# Side-chain swaps in a nanobody against a DUF2845 protein

The target is a DUF2845 domain-containing protein from Geobacteraceae.

Target sequence: MVRKHSLAGALLMISVVTTGHCADDRDSMRCNNYLISIGSTAGELLARCGEPASGSHREQVTIDGTRHYRTMITAEIEDWIYNFGPNQFQYQVTIKNGRVKKIQSLGYGY

Starting nanobody, numbered sequentially along the chain: QVQLVESGGGLVQPGRSLRLSCAASGYDISNKYMAWYRQAPGKQRELVASIFSKGSTYYADSVKGRFTISRDNGKNTVYLQMNSLKPEDTAVYYCNVRYQGYWGQGTQVTVSS

Computed backbone of the complex, before any changes:
Amino acid sequence: MVRKHSLAGALLMISVVTTGHCADDRDSMRCNNYLISIGSTAGELLARCGEPASGSHREQVTIDGTRHYRTMITAEIEDWIYNFGPNQFQYQVTIKNGRVKKIQSLGYGY
Amino acid sequence: QVQLVESGGGLVQPGRSLRLSCAASGYDISNKYMAWYRQAPGKQRELVASIFSKGSTYYADSVKGRFTISRDNGKNTVYLQMNSLKPEDTAVYYCNVRYQGYWGQGTQVTVSS
Repeated sequence: MVRKHSLAGALLMISVVTTGHCADDRDSMRCNNYLISIGSTAGELLARCGEPASGSHREQVTIDGTRHYRTMITAEIEDWIYNFGPNQFQYQVTIKNGRVKKIQSLGYGY
Repeated sequence: QVQLVESGGGLVQPGRSLRLSCAASGYDISNKYMAWYRQAPGKQRELVASIFSKGSTYYADSVKGRFTISRDNGKNTVYLQMNSLKPEDTAVYYCNVRYQGYWGQGTQVTVSS
């Protein structure tokens, strides 16, 4: 999912644009009087925003090295969904190795 | 000083159960995001289960449906109920306060015939 609607679809299809929101990349998420930014720690996120409404956990394995030698690097990835009520957007916060890597606004919450 | 002490490990036959305990001292876990990790010889440490302070849980796919994480805040303790144990579950199991850097010393679980 990207900030733009499907590039191929935009050229070839008639789409009904809804008032709903696609996932949009953001530099920050506001929690009460605080901003959580890219690079914030997961500990800070928990302290300022509390626990997410839901979360998922996965490991990302990256093979790094030369053509003669390879090293496996494992990263912990968590995706947390914050719901701030029906009059605010939900956010998906992606945490890599304990730091916020990505913040995406989603549709309105509940 | 903060201590996390795991207990309840041992040698068991496949298909049996164990219950691990993680007793915390010097640190109140009642509002903390807690986890169990495990590390088999020669393997990277992996997350097994986690529990938020309000009770929401996560389980690794390899243990889902067999393991249950729980907490007793009155005893300042986190548990891992491990049912239907398999030889692949053999590892040292560690209790951890997520994103705060506190780790227990580990308890060995060995599942073999």

All structures and binding effects described here are computed, not measured.

## 1. Phenylalanine 52 to tryptophan

The binder's Phe52, in CDR2, rests against the target's Glu51, Pro52 and Trp80. It would seem that swapping it for tryptophan leaves predicted affinity much higher, and this design becomes the running best.

Trp52 keeps those contacts and also reaches Leu46 on a target helix, while the binder's Tyr99 picks up the target's Ile95. The larger ring probably covers this mostly nonpolar patch more fully.

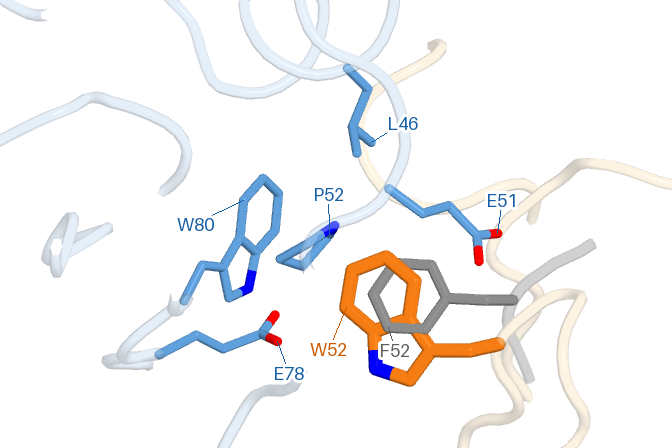
Phenylalanine 52 to tryptophan, with the old side chain gray, the new one orange, and the target's Leu46, Glu51, Pro52, Glu78 and Trp80 blue. Dashes in these pictures mark polar contacts in a single prediction; some don't hold up in repeat predictions, and the text doesn't count them.

## 2. Tyrosine 58 to glutamate and tyrosine 99 to serine

The binder's Tyr58, in CDR2, leans on the target's His57. Tyr99, in CDR3, lies against the target's Ala42, Glu78, Trp80, Ile95 and Gly98 and hydrogen-bonds to Glu78. With both swaps, predicted affinity falls steeply.

No reliable bound arrangement emerges. Losing the widely connected ring at 99 is a plausible cause, as is adding negative charge near an acidic surface, but the two cannot be separated.

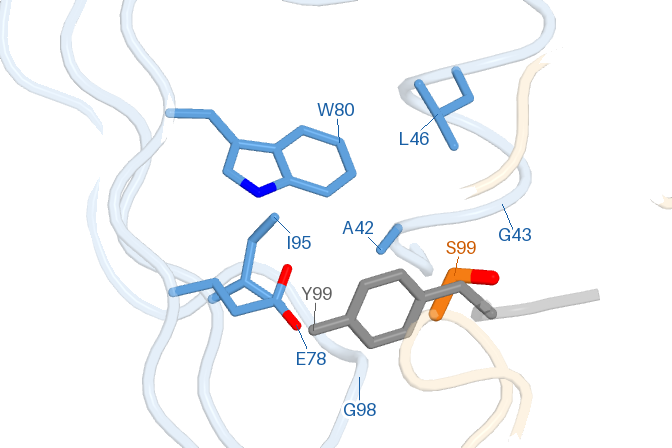
Tyrosine 99 to serine, with target residues including Ala42, Glu78, Trp80 and Ile95.

## 3. Serine 53 to glycine

The binder's Ser53, in CDR2, hydrogen-bonds to the target's Glu51 through both backbone and side chain. The prediction places the glycine swap far below the running best.

The backbone bond survives, but the hydroxyl's bond is gone. The binder's Trp52 also loses the target's Leu46, and Tyr99 loses Ile95. Glycine may loosen the loop in this design, though the contacts do not establish the cause.

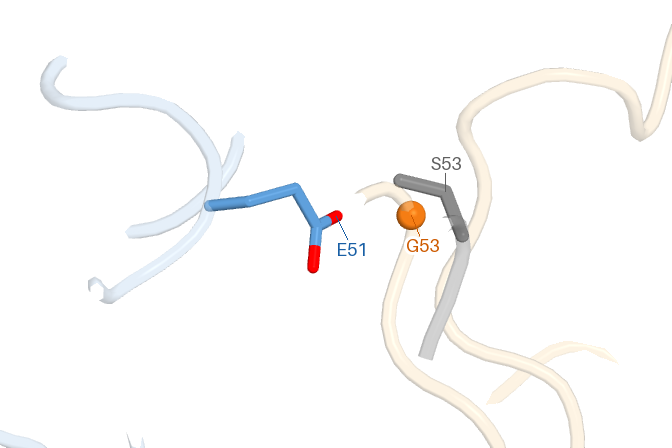
Serine 53 to glycine, beside the target's Glu51.

## 4. Tryptophan 52 to arginine

The binder's Trp52 covers the target's Leu46, Glu51, Pro52 and Trp80. Arginine here appears to leave predicted affinity lower.

Arg52 forms salt bridges with the target's Glu51 and Glu78 and still touches Pro52, but it gives up Leu46 and Trp80. The binder's Ser53 also loses its bonds to Glu51. Salt bridges carry a cost in displaced water, and these seemingly do not repay the lost packing.

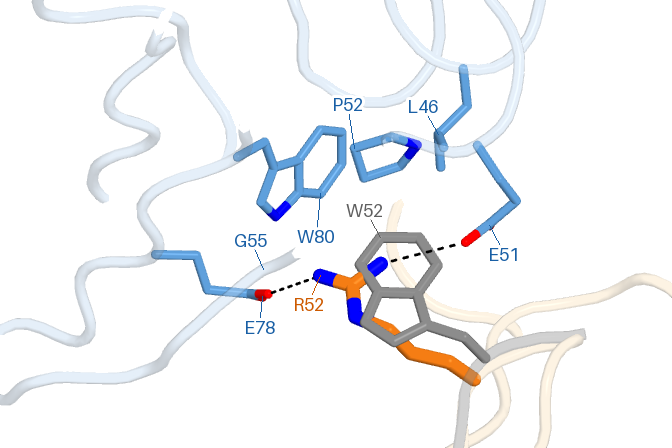
Tryptophan 52 to arginine, with target residues including Leu46, Glu51, Glu78 and Trp80.

## 5. Tyrosine 58 to histidine

The binder's Tyr58 has one partner, His57 on a target strand. When histidine replaces it, predicted affinity rises, and the swap joins Trp52 in the running best.

His58 lies against the same residue. A smaller aromatic ring may fit there more comfortably, but the contacts alone do not explain the gain.

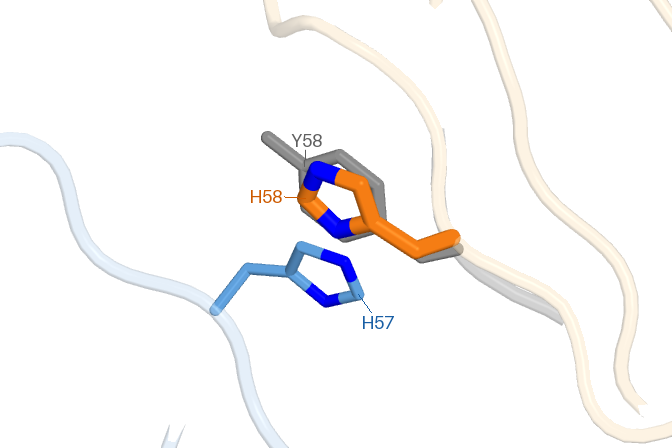
Tyrosine 58 to histidine, beside the target's His57.

## 6. Histidine 58 to aspartate

The next swap replaces the binder's His58, which rests on the target's His57, with aspartate. This design is predicted to rank far below the running best.

Asp58 still touches His57 and even hydrogen-bonds to its backbone, but the binder's Tyr33 loses its own bond to His57. A carboxylate is probably a poor substitute for a ring here, particularly on a target face rich in glutamate.

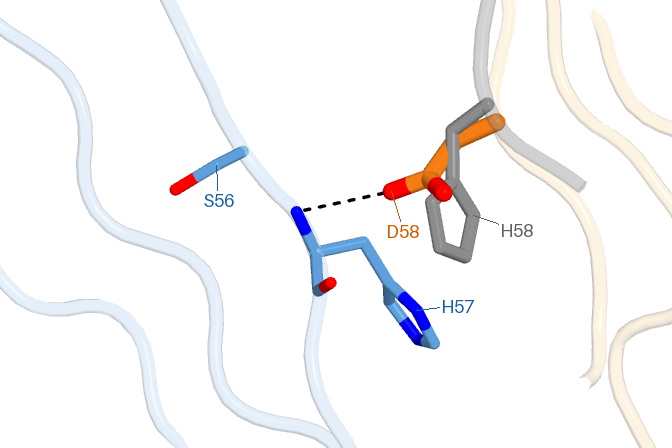
Histidine 58 to aspartate, with the target's Ser56 and His57.

## 7. Tyrosine 33 to phenylalanine

The binder's Tyr33, in CDR1, now hydrogen-bonds to the target's His57 and Glu78 and presses against Glu78 and Trp80. It would seem that phenylalanine leaves predicted affinity lower.

Phe33 retains only Trp80, and the binder's Tyr99 loses its hold on Glu78 as well. Since the swap removes just a hydroxyl, that group likely helps organize the bonding around Glu78.

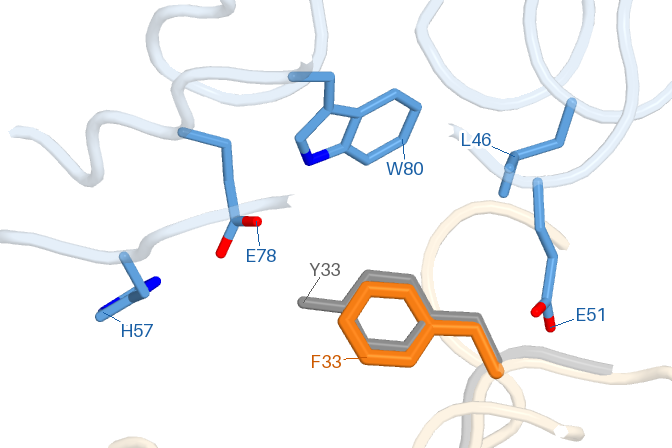
Tyrosine 33 to phenylalanine, with target residues including His57, Glu78 and Trp80.

## 8. Serine 53 to alanine and arginine 98 to lysine

The binder's Ser53 bonds to the target's Glu51, while Arg98, in CDR3, forms salt bridges with the target's strand residues Glu76 and Glu78. Through these two swaps, predicted affinity rises, and both enter the running best.

Lys98 preserves both salt bridges. Ala53 keeps the backbone bond to Glu51, and the binder's neighboring Lys54 gains a backbone bond and packing with that same glutamate. The serine hydroxyl thus looks dispensable here, although neither swap can be credited alone.

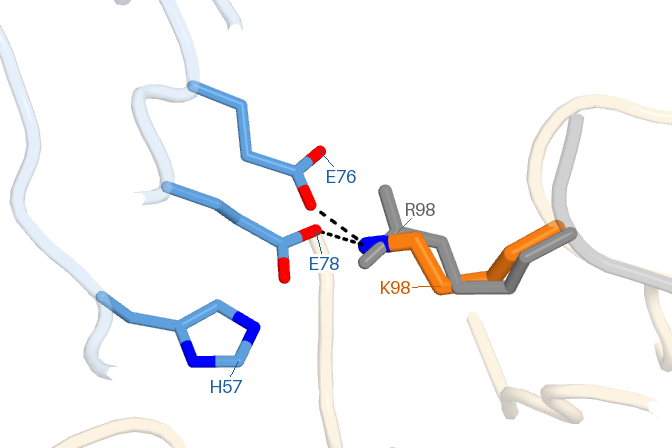
Arginine 98 to lysine, with the target's His57, Glu76 and Glu78.

## 9. Tyrosine 33 to alanine

The binder's Tyr33 links the target's His57, Glu78 and Trp80. The calculation places its swap to alanine far below the running best.

The binder no longer settles into a dependable position. Removing the ring along with the hydroxyl costs more than removing the hydroxyl did earlier, which suggests that both contribute.

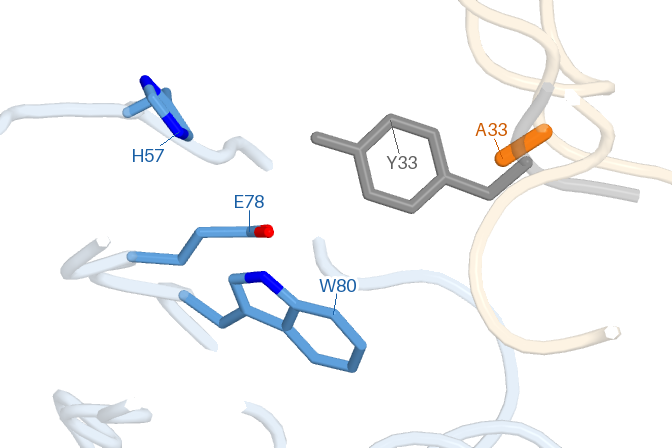
Tyrosine 33 to alanine, with the target's His57, Glu78 and Trp80.

## 10. Tryptophan 52 to phenylalanine

This swap returns the binder's Trp52, lying on the target's Leu46, Glu51, Pro52 and Trp80, to the starting residue. It seems to leave predicted affinity about where it was, and the running best keeps tryptophan.

Phe52 lets go of Leu46, but the binder's Tyr33 takes up that contact, perhaps compensating. The large advantage of tryptophan in design 1 apparently depends on the surrounding residues.

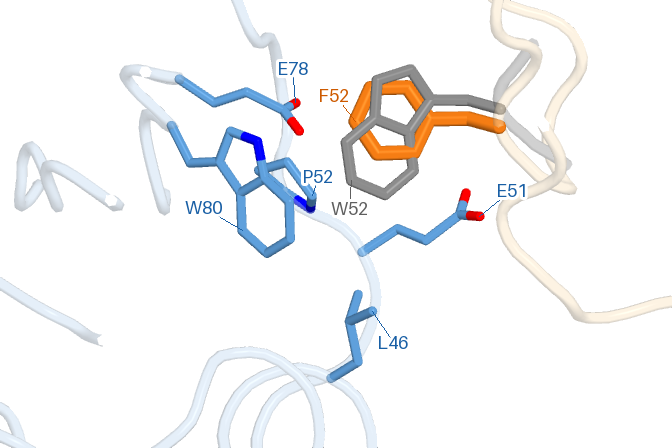
Tryptophan 52 to phenylalanine, with target residues including Leu46, Pro52 and Trp80.

## 11. Tyrosine 33 to valine and serine 50 to phenylalanine

The binder's Tyr33 engages the target's His57, Glu78 and Trp80, whereas Ser50, in CDR2, only grazes His57. With the binder modified at both sites, predicted affinity falls sharply.

Phe50 settles against His57, but Val33 merely brushes the target's Leu46 and Glu51. The binder's Trp52 loses Leu46, and Tyr99 loses Ile95. The new ring probably cannot replace what Tyr33 supplied, though it may also do harm of its own.

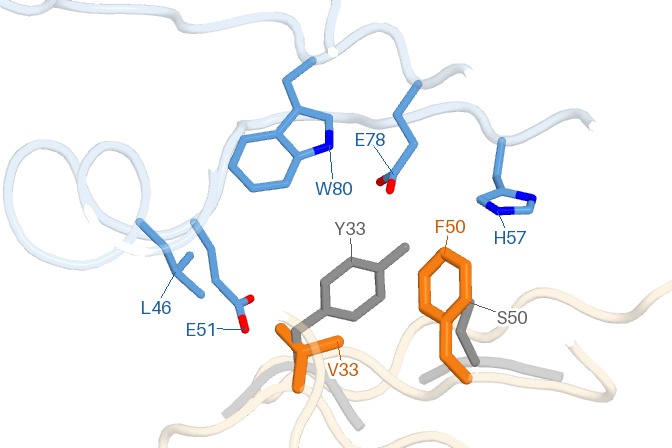
Tyrosine 33 to valine and serine 50 to phenylalanine, with target residues including His57, Glu78 and Trp80.

## 12. Tyrosine 33 to leucine and tyrosine 99 to lysine

Both binder tyrosines hydrogen-bond to the target's Glu78 and touch Trp80, and Tyr99 by now also spans Ala42, Leu46, Ile95 and Gly98. Modelling puts this pair of swaps far below the running best.

No trustworthy complex is found. Leucine cannot make the hydrogen bonds of Tyr33, and lysine brings a charge to a largely nonpolar site, so either could be responsible.

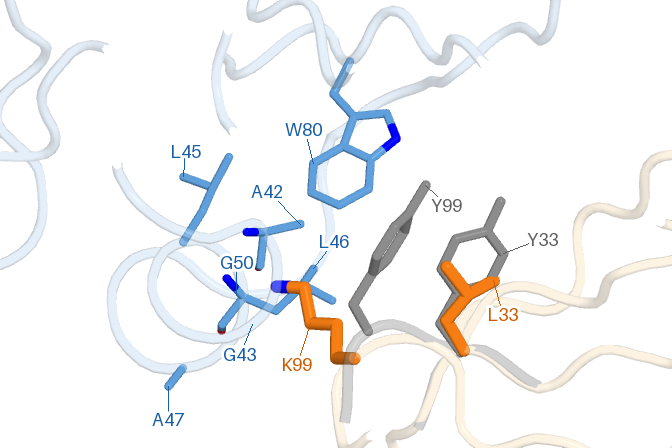
Tyrosine 99 to lysine and tyrosine 33 to leucine, laid onto the earlier design's pose, with target residues including Ala42, Leu46 and Trp80.

## 13. Tyrosine 33 to glutamine

Here the binder's Tyr33, bonded to the target's His57 and Glu78 and resting on Trp80, gives way to a flexible amide. It would seem that the swap leaves predicted affinity much lower.

Gln33 makes only glancing contact with Glu78, and the binder's Trp52 slips off the target's Leu46. Hydrogen-bonding ability alone looks insufficient, probably because the rigid ring both positions the hydroxyl and supplies packing.

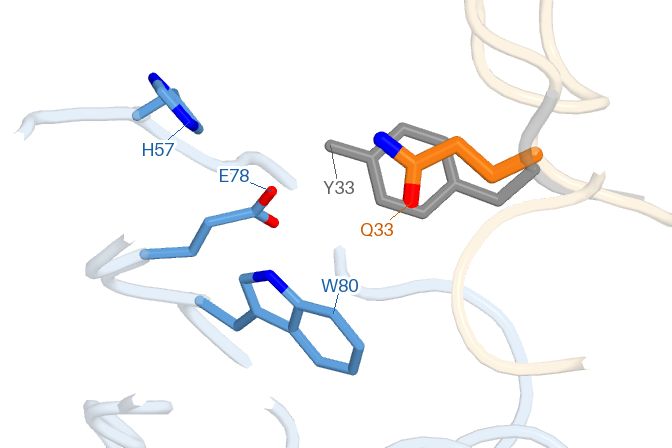
Tyrosine 33 to glutamine, with the target's His57, Glu78 and Trp80.

## 14. Tyrosine 33 to serine and tyrosine 99 to arginine

These swaps again replace the two binder rings that share the target's Glu78 and Trp80. With serine and arginine in their places, predicted affinity drops a long way.

The bound arrangement is too uncertain to read. Serine is presumably too short to place its hydroxyl as tyrosine does, and arginine may suit the nonpolar patch poorly, but their effects are not separated.

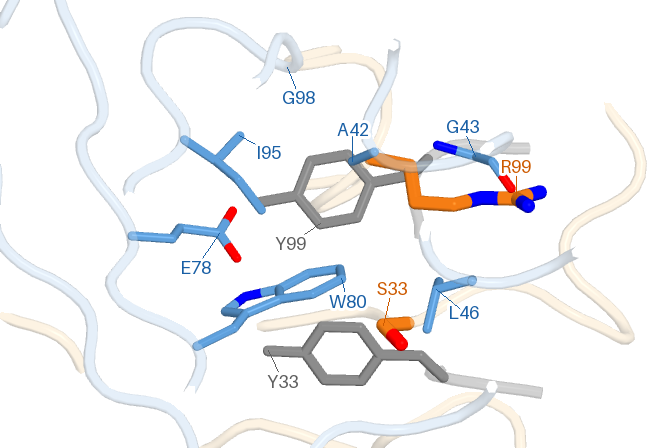
Tyrosine 99 to arginine and tyrosine 33 to serine, with target residues including Leu46, Glu78, Trp80 and Ile95.

## 15. Glutamine 100 to glutamate

The binder's Gln100, in CDR3, just brushes Gly43 and Leu46 on the target helix. The prediction places the glutamate swap about level with the running best, and it is not carried forward.

Glu100 has no lasting contact with the target. The position likely lies far enough toward the rim for a negative charge to matter little.

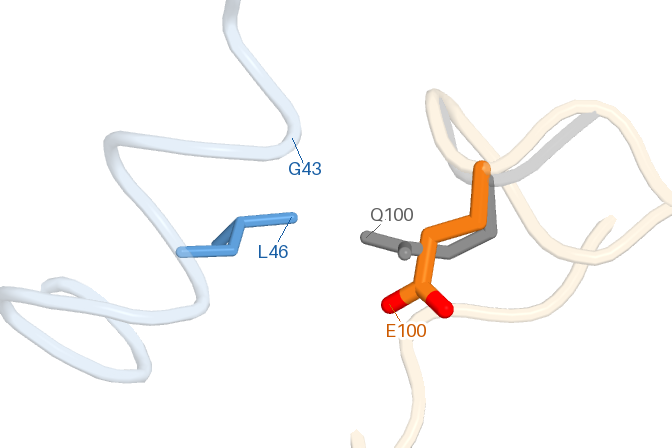
Glutamine 100 to glutamate, with the target's Gly43 and Leu46.

## 16. Alanine 53 to histidine and histidine 58 to serine

The binder's Ala53 bonds through its backbone to the target's Glu51, and His58 lies against the target's His57. Together, the swaps appear to leave predicted affinity much lower.

His53 hydrogen-bonds to Glu51, but the backbone bonds from binder positions 53 and 54 disappear. Ser58 hardly reaches His57. Bulk at 53 may displace the loop, and the missing ring at 58 may add to the loss.

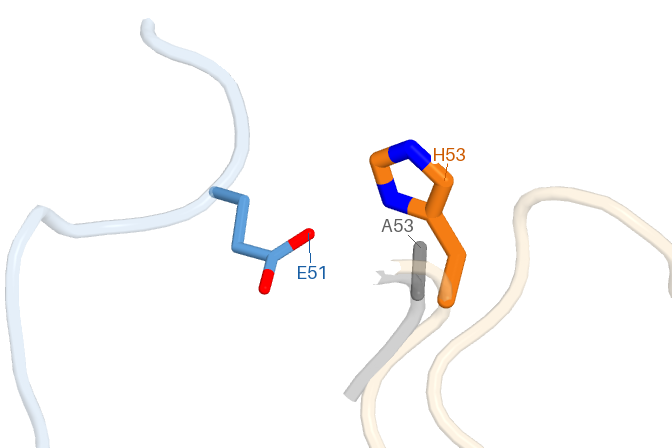
Alanine 53 to histidine, beside the target's Glu51.

## 17. Alanine 53 to glycine

This swap removes the methyl group of the binder's Ala53, whose backbone bonds to the target's Glu51. Predicted affinity holds roughly steady, and alanine stays in the running best.

Gly53 keeps the backbone bond, and no other contacts change. Glycine was costly in design 3, where it replaced serine and the binder still had Tyr58 and Arg98. Its effect therefore seems to depend on context, perhaps on how well the rest of the interface holds the loop.

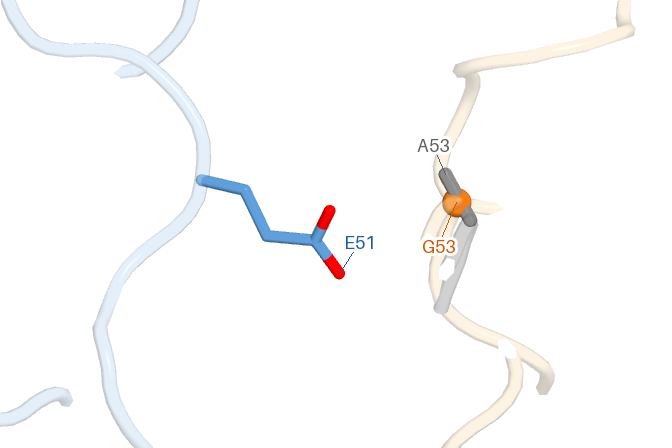
Alanine 53 to glycine, beside the target's Glu51.

## 18. Tyrosine 99 to aspartate

The binder's Tyr99 nestles among the target's Ala42, Leu46, Trp80, Ile95 and Gly98, and both touches and hydrogen-bonds to Glu78. Aspartate here is predicted to rank far below the running best.

No convincing bound position remains. This lone swap shows that a change at 99 can suffice, probably because it removes broad packing and brings a negative charge near Glu78.

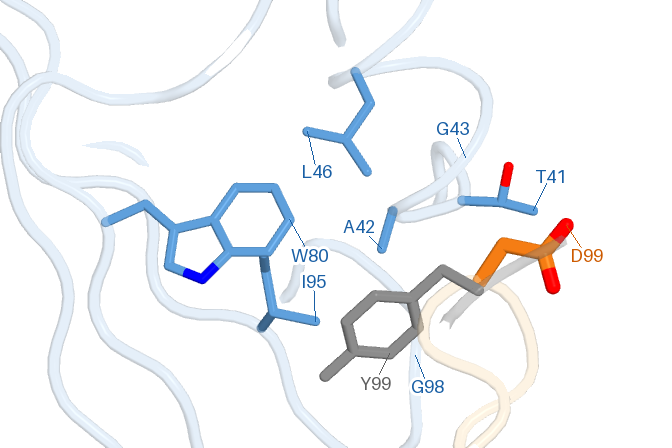
Tyrosine 99 to aspartate, with target residues including Ala42, Leu46, Trp80 and Ile95.

## 19. Tryptophan 52 to tyrosine

The binder's Trp52, against the target's Leu46, Glu51, Pro52 and Trp80, is swapped for another aromatic residue. It would seem that tyrosine leaves predicted affinity much lower.

Tyr52 keeps Trp80 but shifts toward the target's Gly55, hydrogen-bonding to Glu78 and the backbone of Ser56. The binder's Ala53 and Lys54 lose their backbone bonds to Glu51. Since phenylalanine is tolerated, the hydroxyl is the likely cause, drawing the ring toward polar partners and the loop out of place.

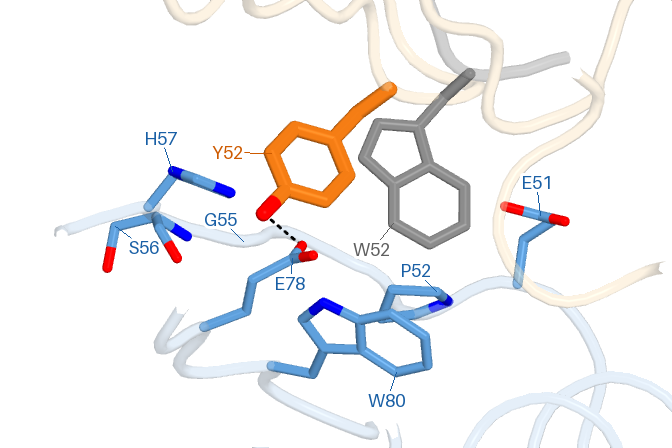
Tryptophan 52 to tyrosine, with target residues including Glu51, Gly55, Ser56, Glu78 and Trp80.

## What the predictions favor

The overall best is design 8, which carries Trp52, Ala53, His58 and Lys98. Its modelled interface is confident, and its predicted affinity is far above that of the starting nanobody.

Final sequence: QVQLVESGGGLVQPGRSLRLSCAASGYDISNKYMAWYRQAPGKQRELVASIWAKGSTHYADSVKGRFTISRDNGKNTVYLQMNSLKPEDTAVYYCNVKYQGYWGQGTQVTVSS

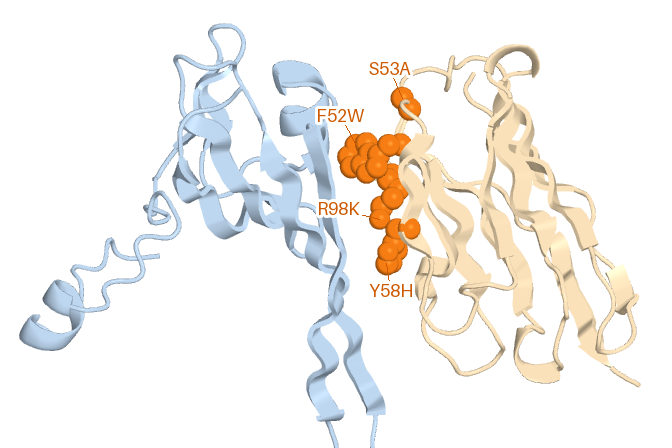
The whole final complex, with the target pale blue, the binder pale orange, and side chains that differ from the start as orange spheres.

The predictions favor aromatic rings around the target's Trp80, supported by hydrogen bonds and salt bridges to nearby glutamates. Tyrosine is preferred at binder position 33, where ring and hydroxyl both appear to count, and at 99, where it covers a nonpolar patch and bonds to Glu78. Position 52 suits tryptophan, or phenylalanine in the final context.

A small residue at binder position 53 goes with backbone bonding to the target's Glu51, and histidine does best at 58, against the target's His57. Lysine or arginine at 98 pairs with the target's Glu76 and Glu78, though a neutral residue there is untested. So are swaps at the binder's framework residues Tyr37, Gln44 and Leu47, which contact the target's Thr74 and Glu76.

The predictions argue against replacing either central tyrosine, putting aspartate at binder position 58 or 99, or using arginine or tyrosine at 52. On this target, a new polar contact does not appear to repay the loss of ring packing or of the CDR2 backbone's hold on Glu51.